Researcher: The target is an immunity protein from Pseudomonas: MEAFECVSRSKSSTAKLEQAVRQENLRDLLSVLAIGLAFPSIDTLFGRYRFEVIARGELWRTYEELFREGVLAEGNAAVAIPGPNWEIPEFMIDKRYEE

The starting nanobody, numbered sequentially along its chain, is: QVQLQESGGGLVQPGGSLRLSCAASGSISSNNVRGWYRQAPGKQREPVAISWDDGSSGYAEPVKGRFTISRDNAQNKVYLQMNSLKPEDTAVYYCWLLDYDLMYYSWGQGTQVTVSS

Co-folded model of the target and the binder:
Amino acid sequence: MEAFECVSRSKSSTAKLEQAVRQENLRDLLSVLAIGLAFPSIDTLFGRYRFEVIARGELWRTYEELFREGVLAEGNAAVAIPGPNWEIPEFMIDKRYEE
Amino acid sequence: QVQLQESGGGLVQPGGSLRLSCAASGSISSNNVRGWYRQAPGKQREPVAISWDDGSSGYAEPVKGRFTISRDNAQNKVYLQMNSLKPEDTAVYYCWLLDYDLMYYSWGQGTQVTVSS
């Protein structure tokens, strides 16, 4: 039993991350978040700030599509690494969250 | 904003070793991913190694067992130790940063690694 080891690395969101979850293209955002966060953490962020994509089944479906399309590849410890088809998403090329 | 600068590239014989370093200037949130990509002439950029903020690492299959990524968070540096180098490792190596608290992505200008007799 791992009563005290259940995700002690829960990370608080920032205003920029919250804004991105609320507004960015789902595929683009997932291709970035999945490299840094395991899916349960991603699911929590979307449950908090953009629940409709979970309610429609879009979050998990999109996540699976990114692996199938080679945008993401399996990494260690349930986080992804960029796959051979990974590209910097437009909101980062545009530096949308740089002040 | 974070600027990244690679160093440590060069010419080495097959079987040799190099250690790449990536210095970051600026503030990085604790929620970040650091890594290395490479691009050989006429080929697509490909991932090499990833270091997650929890201390875990991931590697592309061609370099597993030969390359090791490590961090020095106090100095804002990431390293790539490359052992048993092969001619097919010849590429420009770029270090890479994702700060997912600030939704910020950066990469460096690259350092050339050439493995040749």

Modeller: Every structure and binding effect here is predicted, not measured.

Researcher: I only have budget for variants that improve binding. Does L98I with D101Q qualify?

Modeller: It doesn't; predicted binding is flat. In the binder's CDR3, L98 packs against target V32 and M92, while D101 only grazes target K16. The variant has no reliable pose to interpret, so the starting sequence remains the working design.

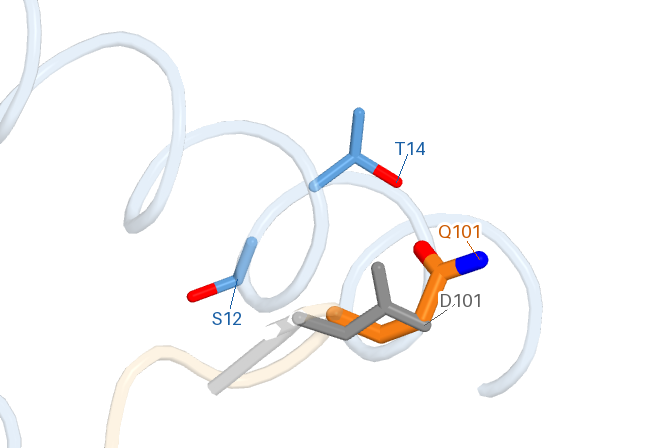
D101Q near target S12 and T14, with the old side chain gray, the new one orange and target residues blue. In every panel, a dashed line is a polar contact in that particular model; the text follows the consensus of the predictions, so the two can differ.

Researcher: Say what N31S with D53S does to the interaction.

Modeller: Nothing notable; the modelled interaction holds, though the pose is uncertain. Neither N31 in CDR1 nor D53 in CDR2 has a steady target contact to lose. Neither substitution is kept.

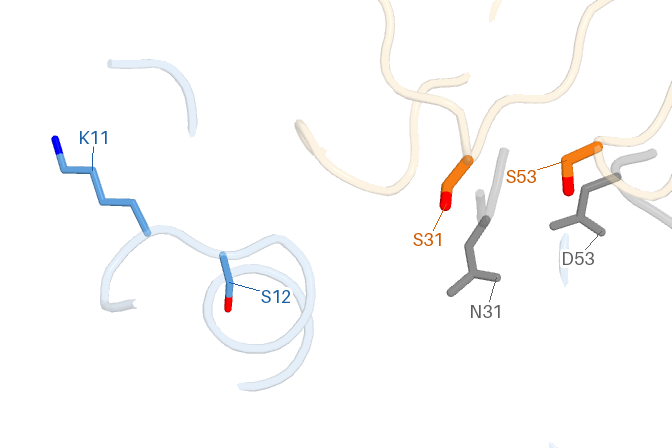
N31S and D53S near target K11 and S12.

Researcher: Any binding benefit from V33F?

Modeller: None; it's a predicted liability, and V33 stays. This CDR1 valine rests against the target's helical I35. A phenyl ring may be too bulky there, but no dependable pose confirms that.

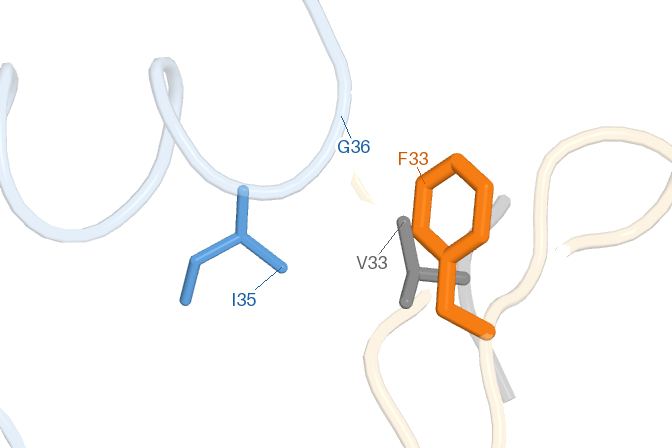
V33F beside target I35 and G36.

Researcher: Briefly: Y104F and binding?

Modeller: It improves predicted binding and enters the working design. Either ring at this CDR3 position packs against target E98. Elsewhere, binder W52 gains target N76, while binder W96 and W107 lose target I35 and I88. These shifts don't clearly explain the gain.

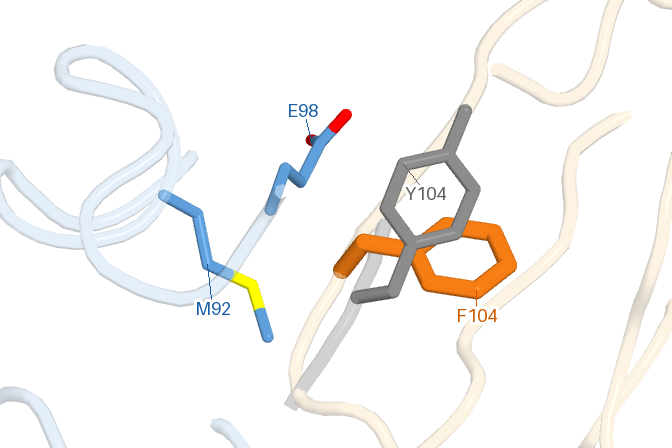
Y104F near target M92 and E98.

Researcher: How would V33T with Y100P change the interaction?

Modeller: It would weaken it greatly in the prediction, so both are dropped. Threonine brings a hydroxyl to the greasy contact with target I35. Proline removes the CDR3 ring lying against target G36 and L37 and constrains the backbone. Either could hurt, and the pose is unresolved.

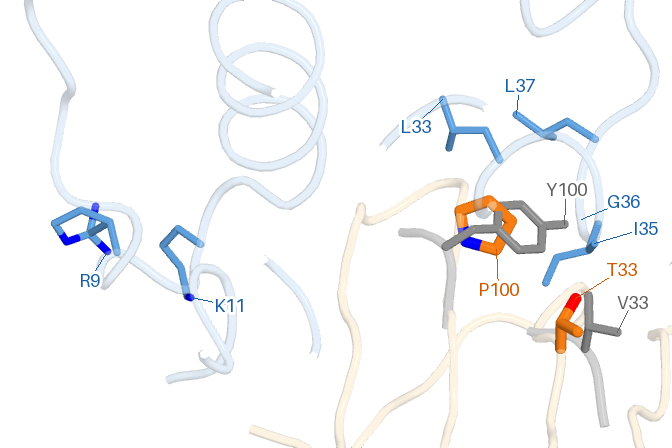
V33T and Y100P near target L33, I35, G36 and L37.

Researcher: Describe the change in predicted affinity from L102W.

Modeller: Predicted affinity falls, so leucine stays. In CDR3, L102 only brushes target K16 and Y97. The large indole may fit poorly there, although its placement is uncertain.

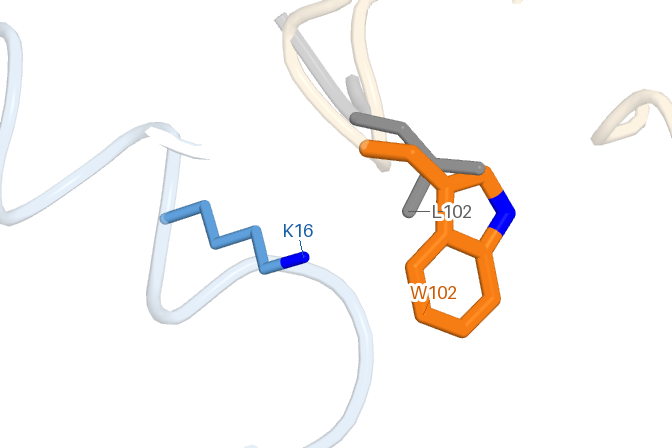
L102W beside target K16.

Researcher: Does S57A with G58Y earn a place in my budget?

Modeller: It does; predicted binding goes up sharply, and both join the working design. In CDR2, alanine preserves serine's backbone hydrogen bond to target N76. G58 has no steady contact, whereas tyrosine covers G75 and I81 on the target's strands, though binder W52 loses target N76. The added packing plausibly drives the gain, but the substitutions aren't separated.

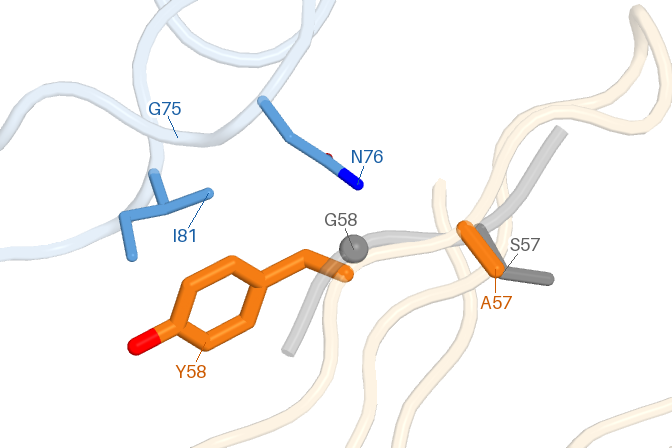
S57A and G58Y with target G75, N76 and I81.

Researcher: What does N31F with W52Y do to the interaction?

Modeller: It tightens the modelled interaction, and both carry forward. F31 gives a previously idle position a hydrophobic contact with target L37. Y52 keeps target V79 but gives up tryptophan's packing on target I81 and its hydrogen bond to the target's I35 backbone. Among other shifts, binder W96 replaces V33 against target I35, and binder Y100 leaves target L37 and gains a hydrogen bond to the target's V32 backbone. The credit belongs to the pair.

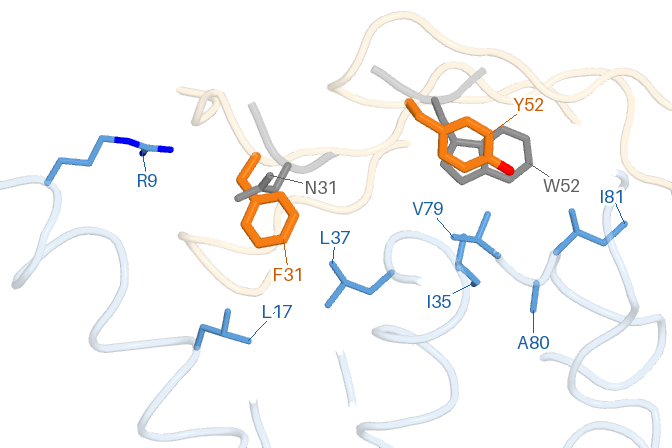
N31F and W52Y near target I35, L37, V79 and I81.

Researcher: Any benefit from S29Q with Y58L?

Modeller: None; the pair is a severe predicted liability and is discarded. S29 in CDR1 has no stable contact, while Y58 now spans target G75, N76 and I81. Losing that flat ring is the likelier cause, but it isn't isolated and the pose is unreliable.

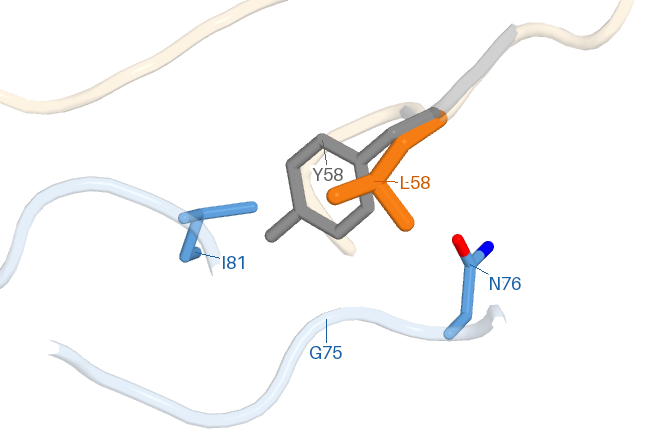
Y58L, laid onto the earlier design's pose, with target G75, N76 and I81.

Researcher: Briefly: F31I and binding?

Modeller: It badly impairs predicted binding, so F31 stays. Phenylalanine packs against target L37, whereas isoleucine makes no steady contact. Hydrophobicity alone seems insufficient; the ring's reach and shape probably matter.

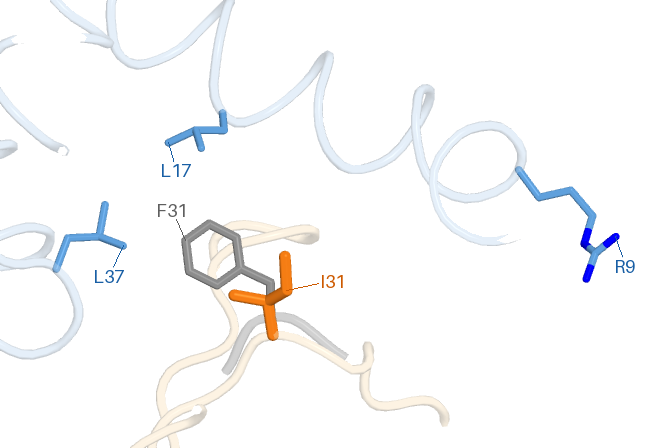
F31I near target R9, L17 and L37.

Researcher: How would Y100F change the interaction?

Modeller: It would weaken the modelled interaction, so tyrosine stays. Phenylalanine still packs along the target helix at V32, L33 and G36, but the hydrogen bonds to the V32 and G36 backbone disappear, which suggests the hydroxyl anchors the ring. Binder P47 also loses target I81.

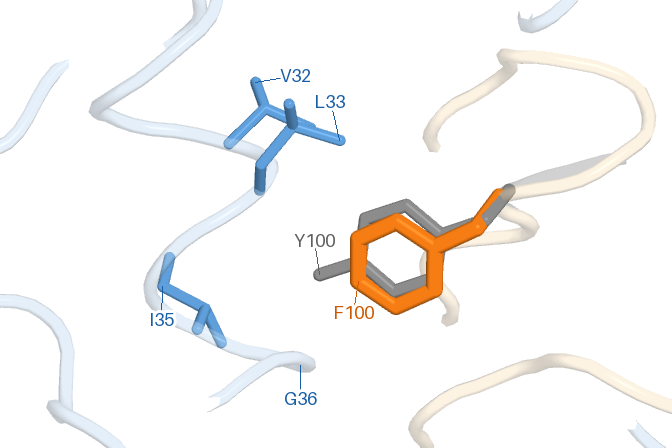
Y100F against target V32, L33, I35 and G36.

Researcher: Describe the change in predicted affinity from L98I alone.

Modeller: Predicted affinity rises, and I98 is adopted. Leucine touches target V32, I35 and M92; isoleucine keeps only V32 and I35. Its branching may suit that hydrophobic helix face, though the contacts don't explain the gain. The earlier flat result included D101Q and a different background, either of which could matter.

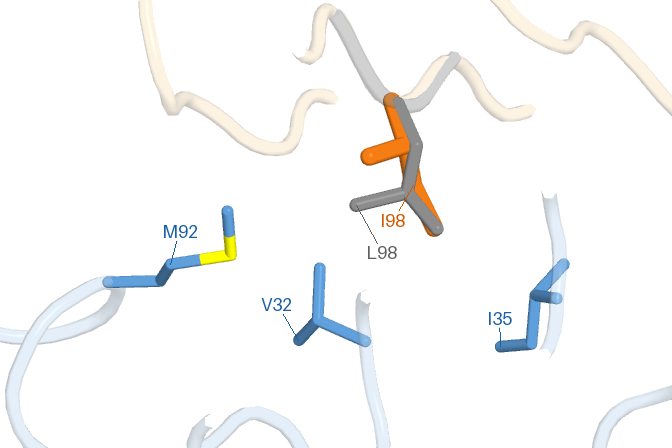
L98I with target V32, I35 and M92.

Researcher: Does S30T qualify for my budget?

Modeller: It doesn't; predicted binding is flat, and S30 stays. Neither side chain at this CDR1 position steadily touches the target. A salt bridge appears between binder D53 and target R9, without evident benefit.

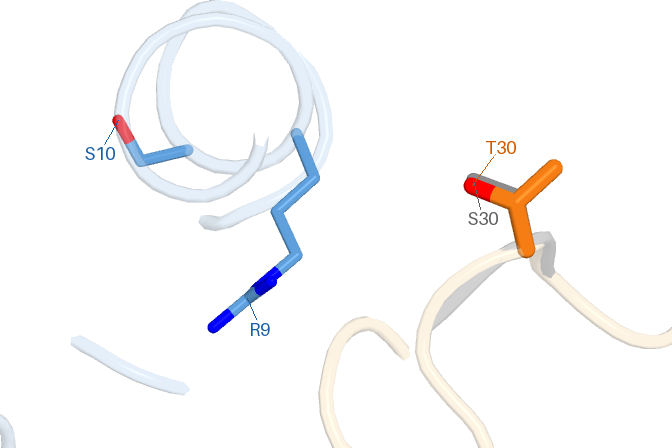
S30T near target R9 and S10.

Researcher: Say what L102E with F104Y does to the interaction.

Modeller: It tightens the predicted interaction, and both enter the working design. Where leucine only skims target K16, glutamate packs against it and forms a salt bridge. The restored Y104 leaves target E98 and just grazes target M92, while binder Y105 gains a backbone-to-backbone hydrogen bond with that methionine. Since phenylalanine did better at 104 earlier, charge pairing is the more plausible cause, though it isn't tested alone.

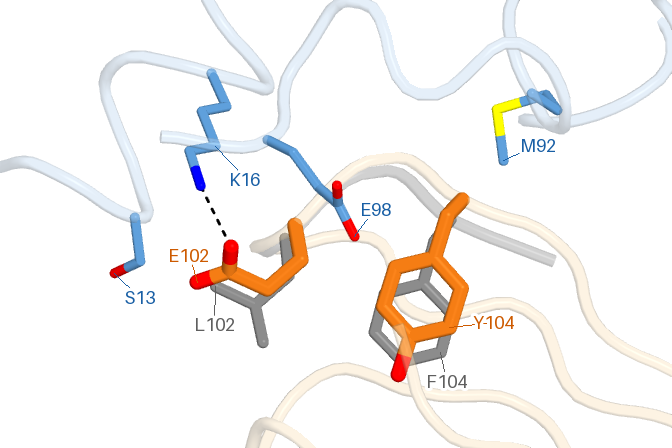
L102E and F104Y near target K16, M92 and E98.

Researcher: Any binding benefit from Y100L with Y104Q?

Modeller: None; the predicted loss is large, and neither is kept. Leucine retains only target G36, losing tyrosine's other packing and both hydrogen bonds. Q104 contacts target E98, but the backbone bonds from binder A57 and Y105 vanish, as does binder I98's contact with target V32. The Y100F result makes position 100 a suspect, without clearing Q104.

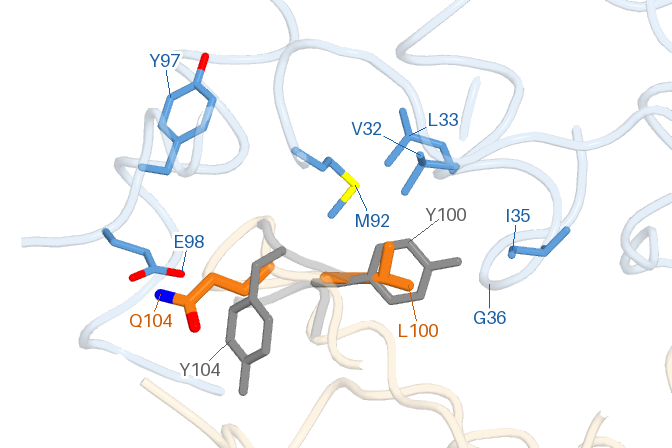
Y100L and Y104Q near target V32, L33, G36, M92 and E98.

Researcher: Briefly: Y105F and binding?

Modeller: No predicted effect, so Y105 stays. Both rings at this CDR3 position pack against target W86, I88 and M92, and the hydrogen bond to M92 uses only backbone atoms. The hydroxyl appears dispensable.

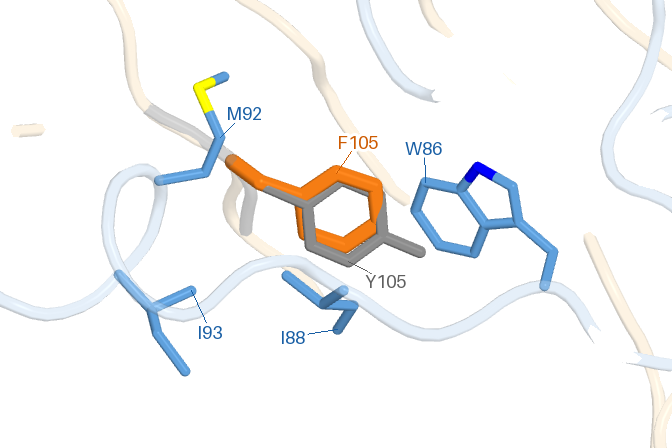
Y105F against target W86, I88 and M92.

Researcher: Which design comes out best overall?

Modeller: The working design carrying N31F, W52Y, S57A, G58Y, L98I and L102E, with tyrosine back at 104. It has a confidently modelled interface and far better predicted binding than the start.

Its sequence is: QVQLQESGGGLVQPGGSLRLSCAASGSISSFNVRGWYRQAPGKQREPVAISYDDGSAYYAEPVKGRFTISRDNAQNKVYLQMNSLKPEDTAVYYCWLIDYDEMYYSWGQGTQVTVSS

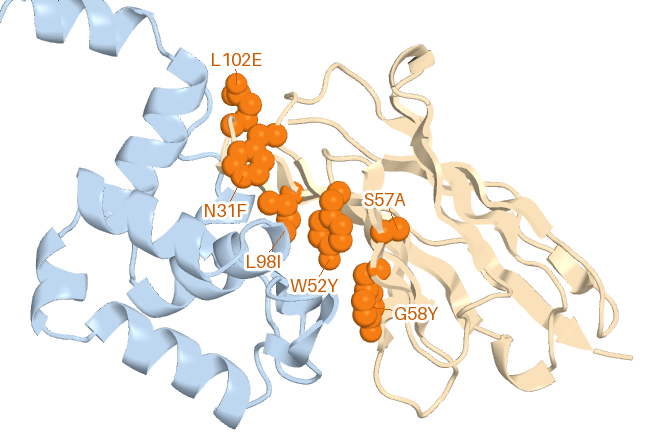
The final complex, with the target pale blue, the binder pale orange and side chains that differ from the start as orange spheres.

Researcher: What does this target want from a binder?

Modeller: The predictions favor well-shaped hydrophobic contacts with a few polar anchors. The target's V32 to G36 helix takes isoleucine at binder 98 and tyrosine at 100, with its hydroxyl intact, supported by binder W96. Phenylalanine at binder 31 reaches target L17 and L37. The target's strands are covered by binder I50, Y52 and Y58, with a backbone bond from A57.

Target K16 appears to suit glutamate at binder 102, while neighboring binder M103 nestles among target L17, A20, F91, M92 and Y97. Either tyrosine or phenylalanine serves at binder 105, against target W86, I88 and M92, and framework R45 bonds to the target's W86 backbone.

The predictions argue against bulky aromatics at binder 33 and 102, isoleucine at 31, and removing the hydroxyl at 100. On evidence from paired substitutions only, they also disfavor giving up the rings at 58 and 100.